Changes to a minibinder against a putative pterin-4-alpha-carbinolamine dehydratase

The target is a putative bacterial pterin-4-alpha-carbinolamine dehydratase.

Target sequence: MNDLKDRHCEPPERFPGPMSPADRDAMLKQLHPDWNLDADRGLISRRLRFGNFHETIGFVNAVAWIANREDHHPDLEVSYNQCVVRFTTHAVNGLTLNDYICAAHVDALFD

Starting binder sequence: SYEEAVEEVLEFAEKADEYKVYEEGGELVVEAIYRQRYKGKIFEELIIARLREDDDDDDELLTVEVKWLGPRNQ

Backbone model:
């Protein structure tokens, strides 16, 4: 089994439902420690901080590249020097492996 | 500062595939469209930056919305 960053998202119909609480917690440990699990909303999120708008929007464009490639798009909250990235899978009203794969791709931008 | 943020947002917009600048409700609005080609499809995202002149909170003088426009065939 390859690392999450080496995997690619699957069509959402391949997931019969959201991940179990145990699986969500186990997958979270494979991500950067700044990712947080919001169990009530069924999402994972990470806040990233930058030195200026050029860095912030450059990150947003890199995330857009990942999201378009994987056909799985986060919700973004963007300001001058911050971006909050939120992944969830609406088709199952919760989290799937796709959310963690994309989060790992985001983490890999900083390798 | 507000002036630095405006300059940075306009520099960003000038690199987009399409952009426009206008005022709405006392805010400067910059809309930019970026296009990516992947596997024979063109993906577009719309980035909407809104700037308010406000000296008290740099984090609130600029808000950005990102809208994922669906892919279209080449």
């Amino acid at each position: 089994m390859n690392d999450l960053k080496d995997r690619h998202c699957e069509p959402p119909e391949r997931f019969p439902g959201p991940m179990s609480p145990a699986d969500r917690d186990a997958m979270l440990k494979q991500l950067h420690p700044d990712w947080n699990l919001d169990a009530d909303r069924g999402l994972i999120s990470r806040r990233l901080r930058f030195g200026n708008f050029h860095e912030t929007i450059g990150f947003v464009n890199a995330v857009a590249w990942i999201a378009n490639r994987e056909d799985h798009h986060p919700d973004l909250e963007v300001s001058y020097n911050q971006c909050v990235v939120r992944f969830t899978t609406h088709a199952v009203n919760g989290l799937t492996l796709n959310d963690y794969i994309c989060a790992a791709h985001v983490d890999a931008l900083f390798d | 500062s507000y002036e630095e943020a405006v300059e940075e947002v306009l520099e960003f917009a000038e690199k987009a595939d399409e952009y426009k600048v206008y005022e709405e409700g006392g805010e400067l609005v910059v809309e930019a469209i970026y296009r990516q080609r992947y596997k024979g499809k063109i993906f577009e995202e719309l980035i909407i930056a809104r700037l308010r002149e406000d000296d008290d909170d740099d984090d609130e003088l600029l808000t950005v919305e990102v809208k994922w426009l669906g892919p279209r065939n080449q």

All structures and effects described here are predicted by computation, not measured.

1. With the starting binder as the baseline, what do E8S, Y34R and W68Y do together? Prediction: Modelled affinity falls sharply. In the baseline, binder E8 hydrogen-bonds to target Y80 and the F53 backbone, binder Y34 grazes target N61, and binder W68 lies against target A64, H73, P74 and L76. The mutant cannot be placed reliably on the target, and no single change can be blamed.

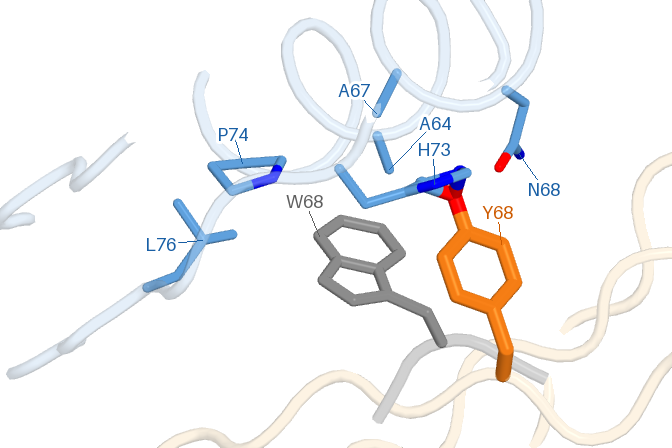
Binder W68Y near target H73, P74 and L76, with the old side chain gray, the new one orange and target residues blue. Throughout, dashed lines are the polar contacts of just the one model drawn; the text follows the consensus of the predictions, so the two can differ.

2. How does the binder respond to F43V, on its third strand? Prediction: The change is expected to be deleterious. Valine still touches target N68, as phenylalanine does, so the contacts alone do not explain the decline. The smaller side chain may cover that part of the target helix less well.

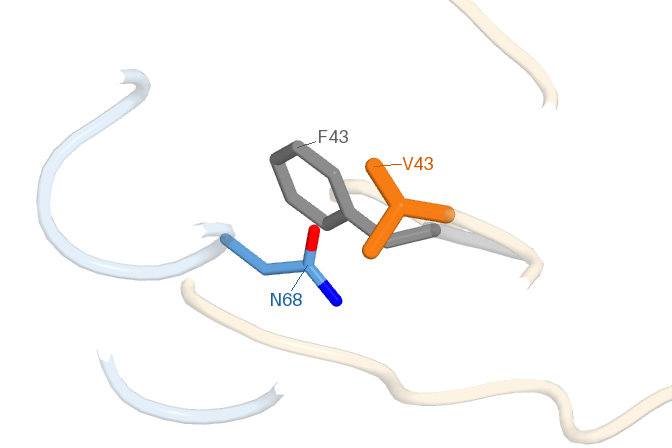
Binder F43V beside target N68.

3. What follows from combining Y38W, D59L and L62T? Prediction: Computed affinity falls. Binder W38 keeps the contact with target R69 and adds W65, while binder L59 reaches target Y80. However, threonine at binder position 62 gives up leucine's contacts with target F53 and Y80, and binder E8 stops packing against Y80. These losses may outweigh the gains.

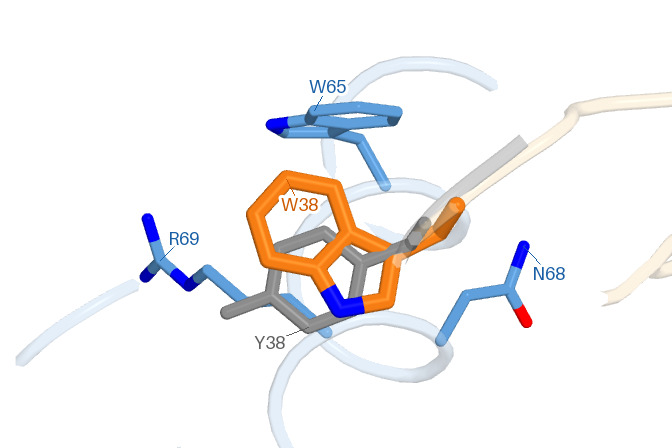
Binder Y38W with target W65, N68 and R69.

4. What does L62S, on the binder's fourth strand, do alone? Prediction: Expected affinity falls steeply. Leucine rests against the rings of target F53 and Y80, whereas serine makes no lasting contact. Binder E8 again loses its packing with Y80, although binder V64 picks up target S79. As with threonine, a small polar side chain seems poorly suited to this aromatic patch.

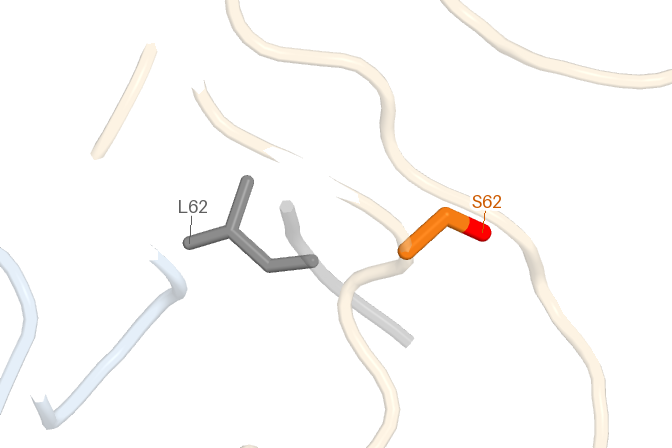
Binder L62S, with the old binder laid onto the new pose and no target residue near enough to draw.

5. How does a mutant with E11V, F43W and V64I compare? Prediction: The set is computed to be neutral and is not kept. Binder W43 extends beyond target N68 to D71 and H73. Binder V11 loses the hydrogen bond to target H54, and binder I64 still touches target F53 and V78 but lacks the backbone bond to V78. Binder A5 also leaves target Y80, and binder E8 loses its bond to the target F53 backbone. Gains and losses may cancel.

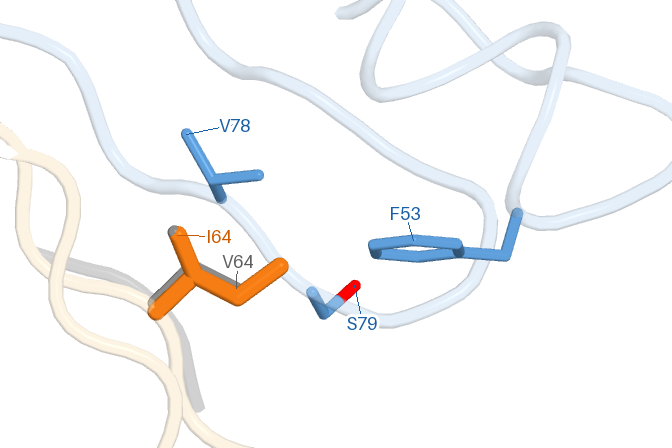
Binder V64I among target F53, V78 and S79.

6. What is the effect of F43Y? Prediction: Modelled affinity rises, and this mutant becomes the baseline. Where phenylalanine only rests against target N68, tyrosine also hydrogen-bonds to that residue's backbone and touches target H73. A ring tipped with a hydroxyl appears to suit this polar site. The gain comes even though binder E8 loses its bond to the target F53 backbone.

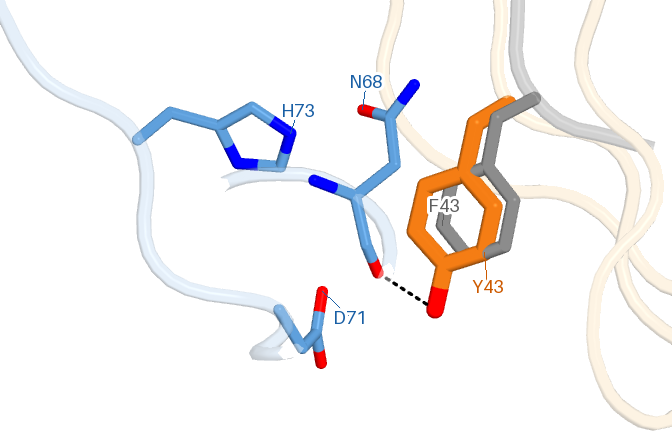
Binder F43Y with target N68, D71 and H73.

7. What happens when E8I, F12L and Y38D are added to this baseline? Prediction: They are expected to be strongly deleterious. Before the changes, binder E8 contacts target F53, H54 and Y80, binder F12 meets target F53 and I57, and binder Y38 lies along target R69. Afterwards no dependable binding arrangement emerges. Losing the glutamate's hydrogen bond to Y80 or either aromatic ring could contribute.

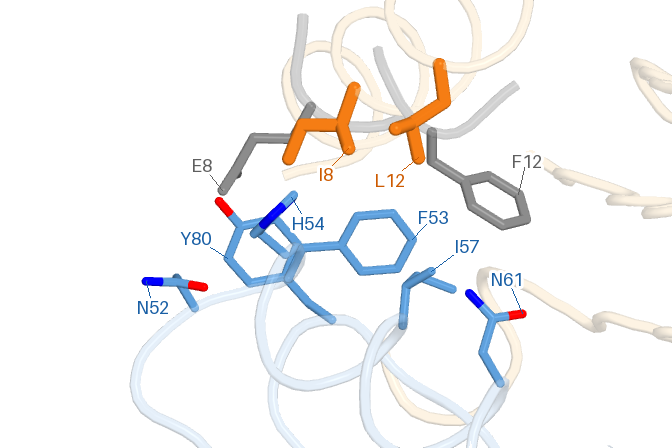
Binder E8I and F12L near target F53, H54, I57 and Y80.

8. Where does E8G, in the first helix, leave the binder? Prediction: Computed affinity falls. Glycine only brushes target F53, giving up glutamate's contacts with target H54 and Y80. Nearby, binder E11 loses target H54 and binder F12 loses target F53. Removing the side chain, perhaps together with glycine's flexibility, seems to loosen this stretch of helix from the target.

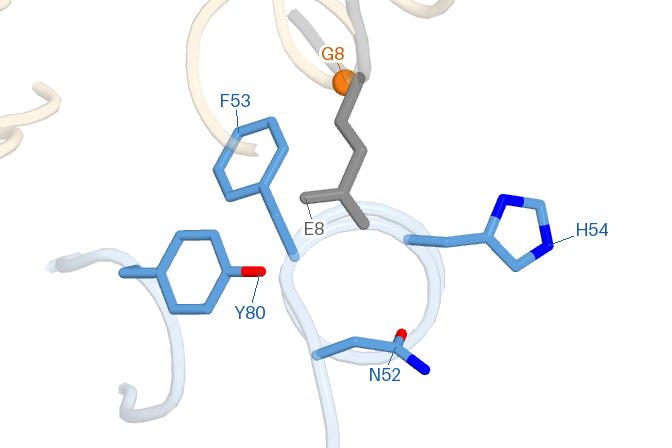
Binder E8G with target F53, H54 and Y80.

9. How does Y43E affect binding? Prediction: A large fall in affinity is expected. Glutamate stays against target N68 but loses tyrosine's bond to its backbone and the contact with target H73. New contacts from binder Y38, R72 and N73 to target W65, H73 and P12, respectively, do not compensate. The ring is probably missed, and a negative charge may be unwelcome near target D71.

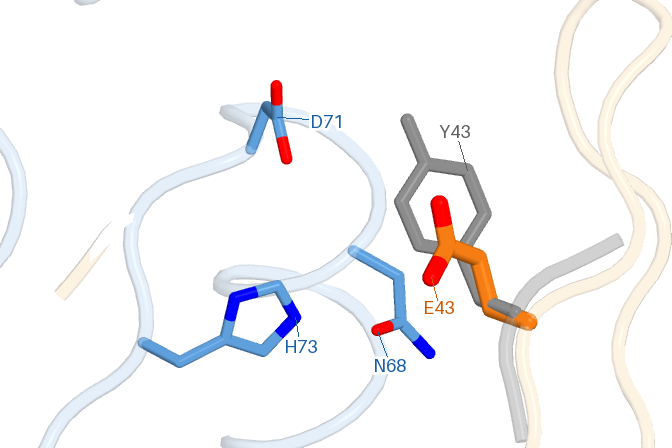
Binder Y43E beside target N68, D71 and H73.

10. What comes of E8K, F12S and E45S? Prediction: The combination is modelled as deleterious. Binder K8 retains only packing with target Y80, binder S12 keeps target F53 but loses I57, and binder position 45 makes only glancing contact either way. Binder Y34 gains target N61, but binder E11 stops packing against target H54, and binder V64 loses its backbone bond to target V78. The changes' separate effects are unresolved.

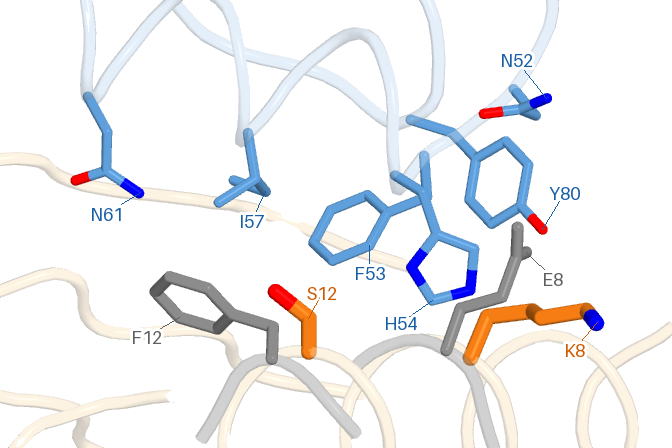
Binder E8K and F12S near target F53, H54, I57 and Y80.

11. How do E8R, Y43T and V66S fare together? Prediction: Modelled affinity falls far below the baseline's. The changes remove the binder side chains that hydrogen-bond to target Y80 and the N68 backbone, along with the valine lying against target L76. Weakening several sites at once is a plausible cause, but the mutant's placement is too uncertain to show its contacts.

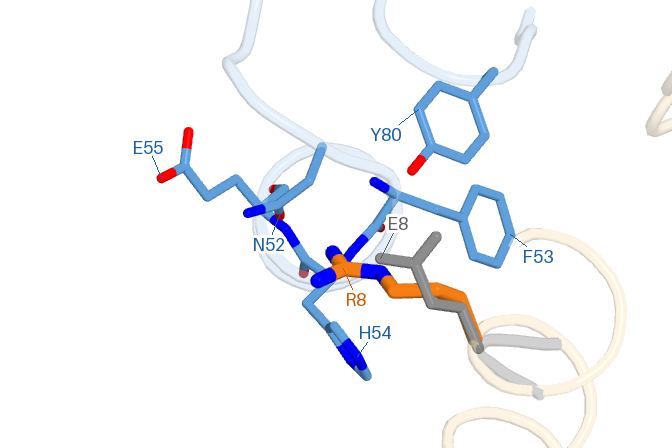
Binder E8R near target F53, H54 and Y80, with the mutant laid onto the baseline's pose.

12. What is the result of E11T, Y43H and L62F? Prediction: Expected affinity falls. Binder F62 preserves the contacts with target F53 and Y80 and adds S79. Binder T11, however, lets go of target H54, while binder H43 touches target N68 without tyrosine's hydrogen bond or its reach to target H73. Those losses are the likelier cause, though phenylalanine's own effect is unknown.

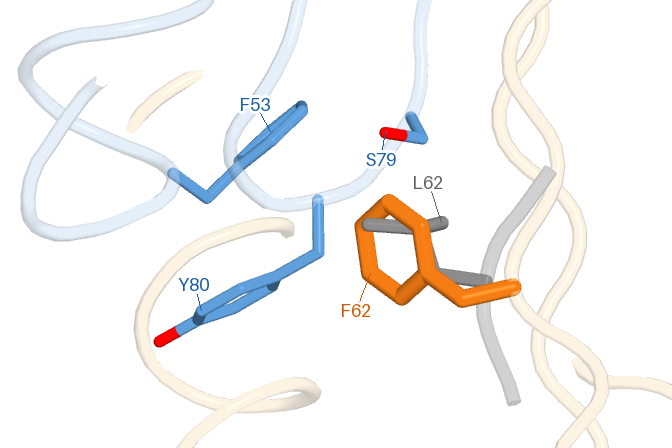
Binder L62F with target F53, S79 and Y80.

13. What does E8R do by itself? Prediction: It is computed to be severely deleterious. Arginine touches only target F53, losing H54 and Y80, and binder V64 also comes away from target F53. Positive charge alone is an incomplete explanation, since the mutant containing E8K suffers less. Arginine's bulky end may disturb neighboring packing in addition to forfeiting the Y80 hydrogen bond.

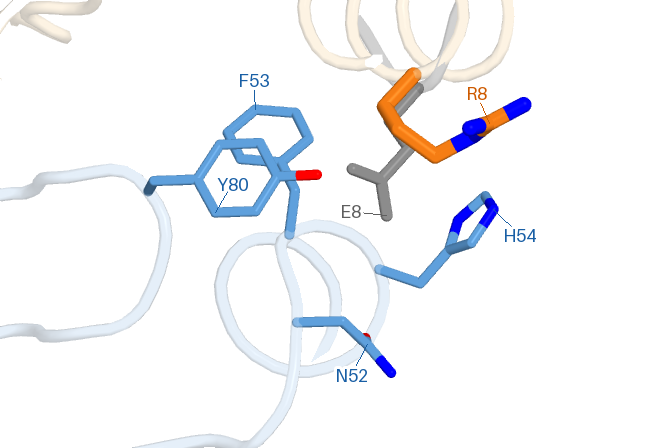
Binder E8R beside target N52, F53, H54 and Y80.

14. How does the binder respond to F12Y, Y38M and E45R? Prediction: The set is expected to be beneficial, and it joins F43Y in a new baseline. Binder Y12 keeps target I57 and trades F53 for packing and a hydrogen bond with target N61. Binder R45, replacing a scarcely engaged glutamate, also bonds to N61 and rests on target A64. Flexible binder M38 spreads beyond target R69 to W65 and N68. Elsewhere, binder K39 bonds to the target R69 backbone and binder Y43 to target D71, while binder I47 loses target I57. Fuller engagement of this target helix probably helps, but no change can take sole credit.

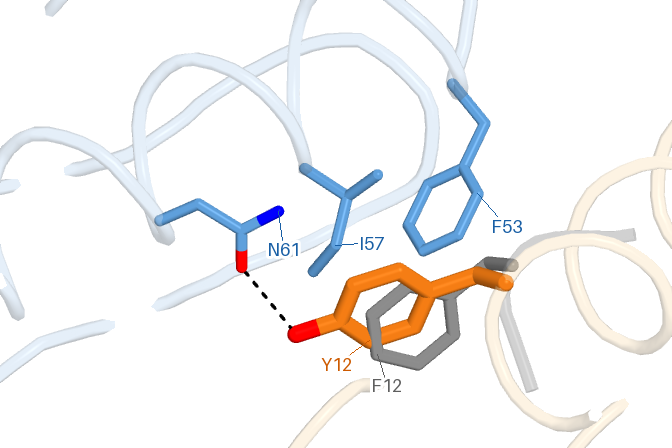
Binder F12Y with target F53, I57 and N61.

15. What difference does T63K make? Prediction: Modelled affinity holds about level, and the baseline stays. Both threonine and lysine merely skim target V78. Side chains alternate sides along a strand, so this one probably points away from the surface that binder L62 and V64 engage.

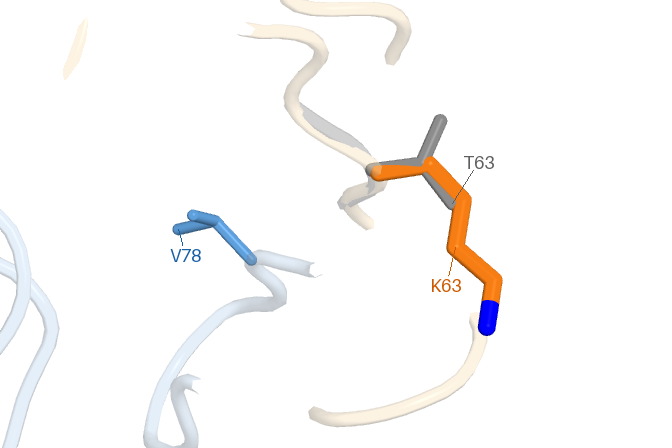
Binder T63K beside target V78.

16. What is the effect of A5I, in the binder's first helix? Prediction: The change is expected to be neutral and is not carried forward. Isoleucine touches target Y80 just as alanine does, so its extra bulk finds no new partner. A hydrogen bond from binder D59 to target Q82 disappears with little apparent net cost.

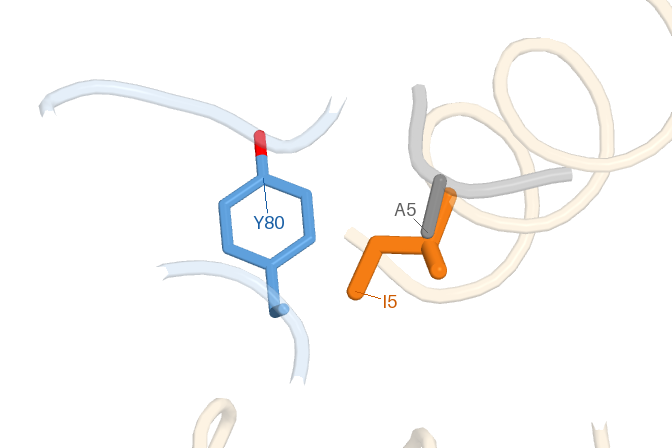
Binder A5I beside target Y80.

17. What follows from E8D, R45A and V66S? Prediction: Computed affinity falls heavily, and no trustworthy pose is found. Aspartate keeps the charge of binder E8 but may be too short to bond to target Y80. Alanine cannot reproduce arginine's bond to target N61, and serine offers target L76 less nonpolar surface than valine. Any of these could contribute.

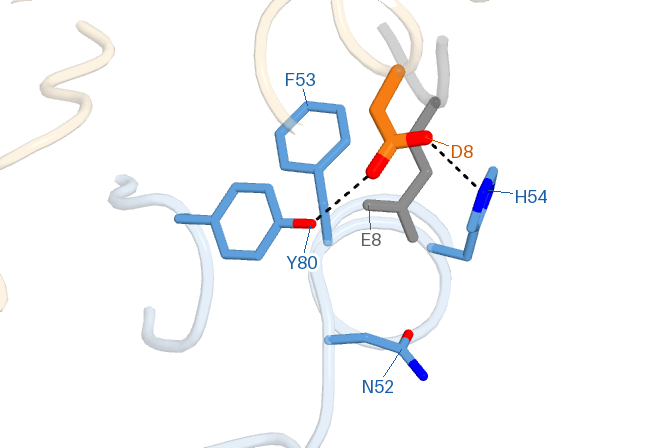
Binder E8D near target F53, H54 and Y80.

18. How does a mutant carrying K39E, Y43T and W68V compare? Prediction: It is expected to have far lower affinity. In the baseline, binder K39, Y43 and W68 hydrogen-bond to the backbone at target R69, N68 and P74, respectively, and both aromatic side chains touch target H73. Threonine and valine probably cannot span the same space, though the mutant has no reliable pose to confirm this.

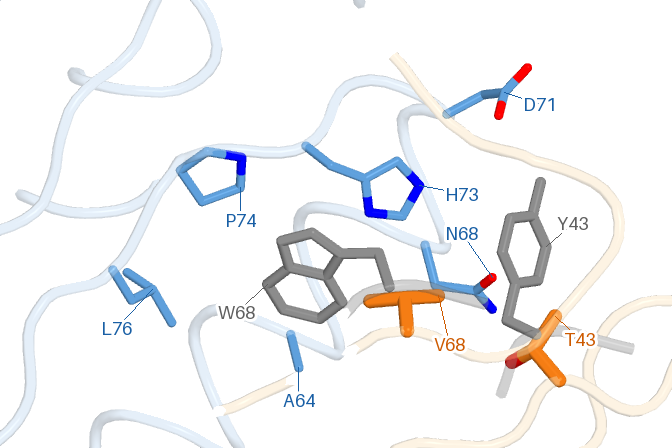
Binder W68V and Y43T with target N68, D71, H73, P74 and L76.

19. What do G25D, T63K and R72S do together? Prediction: They are modelled as neutral, leaving the baseline in place. Binder loop positions 25 and 72 have no persistent contact with the target before or after, and binder position 63 still only grazes target V78. Their peripheral location probably explains the tolerance.

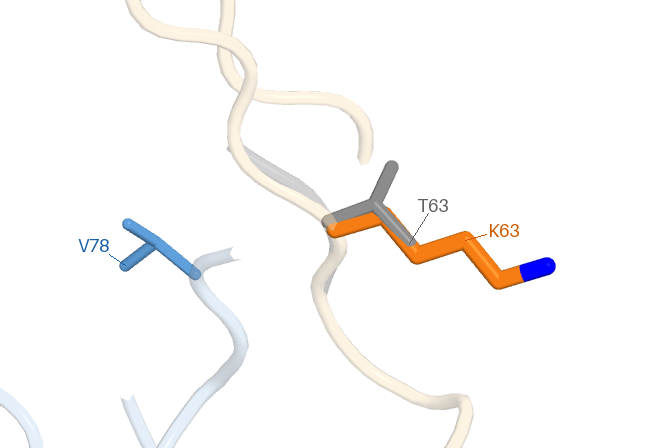
Binder T63K near target V78.

The best design overall is mutant 14, which carries F12Y, Y38M, F43Y and E45R. Its predicted affinity is far above that of the starting binder, and its interface is modelled with confidence.

Final binder sequence: SYEEAVEEVLEYAEKADEYKVYEEGGELVVEAIYRQRMKGKIYERLIIARLREDDDDDDELLTVEVKWLGPRNQ

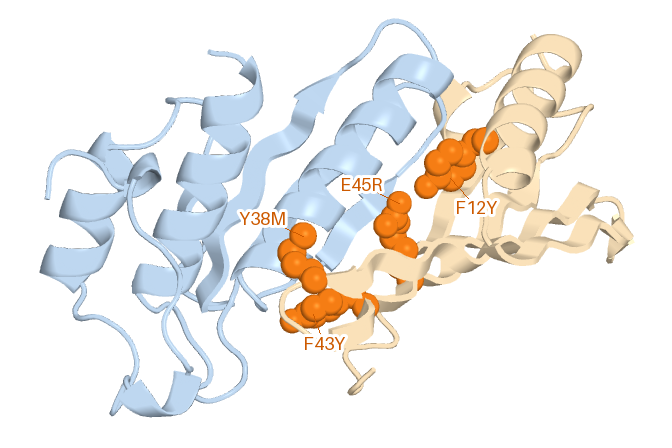
The whole final complex, with the target pale blue, the binder pale orange and side chains that differ from the start as orange spheres.

What does this target want from a binder? At the aromatic patch formed by target F53 and Y80, the predictions favor glutamate at binder position 8, which both packs and hydrogen-bonds, and a sizeable hydrophobic residue such as leucine at 62. Along the fourth strand, the best design retains binder V64, paired by its backbone with target V78, binder V66 against target L76, and binder W68 against target H73 and P74, although none of these is changed in isolation.

Near target N68, D71 and H73, the predictions favor tyrosine at binder position 43, supplying both a ring and a hydroxyl. They also favor, as a set, binder Y12 and R45 as hydrogen-bond partners for target N61 and binder M38 across target W65, N68 and R69.

The predictions argue against glycine or arginine at binder position 8, valine or glutamate at 43, and small polar residues at 62. They show little to gain from the changes tried at binder positions 5, 25, 63 and 72.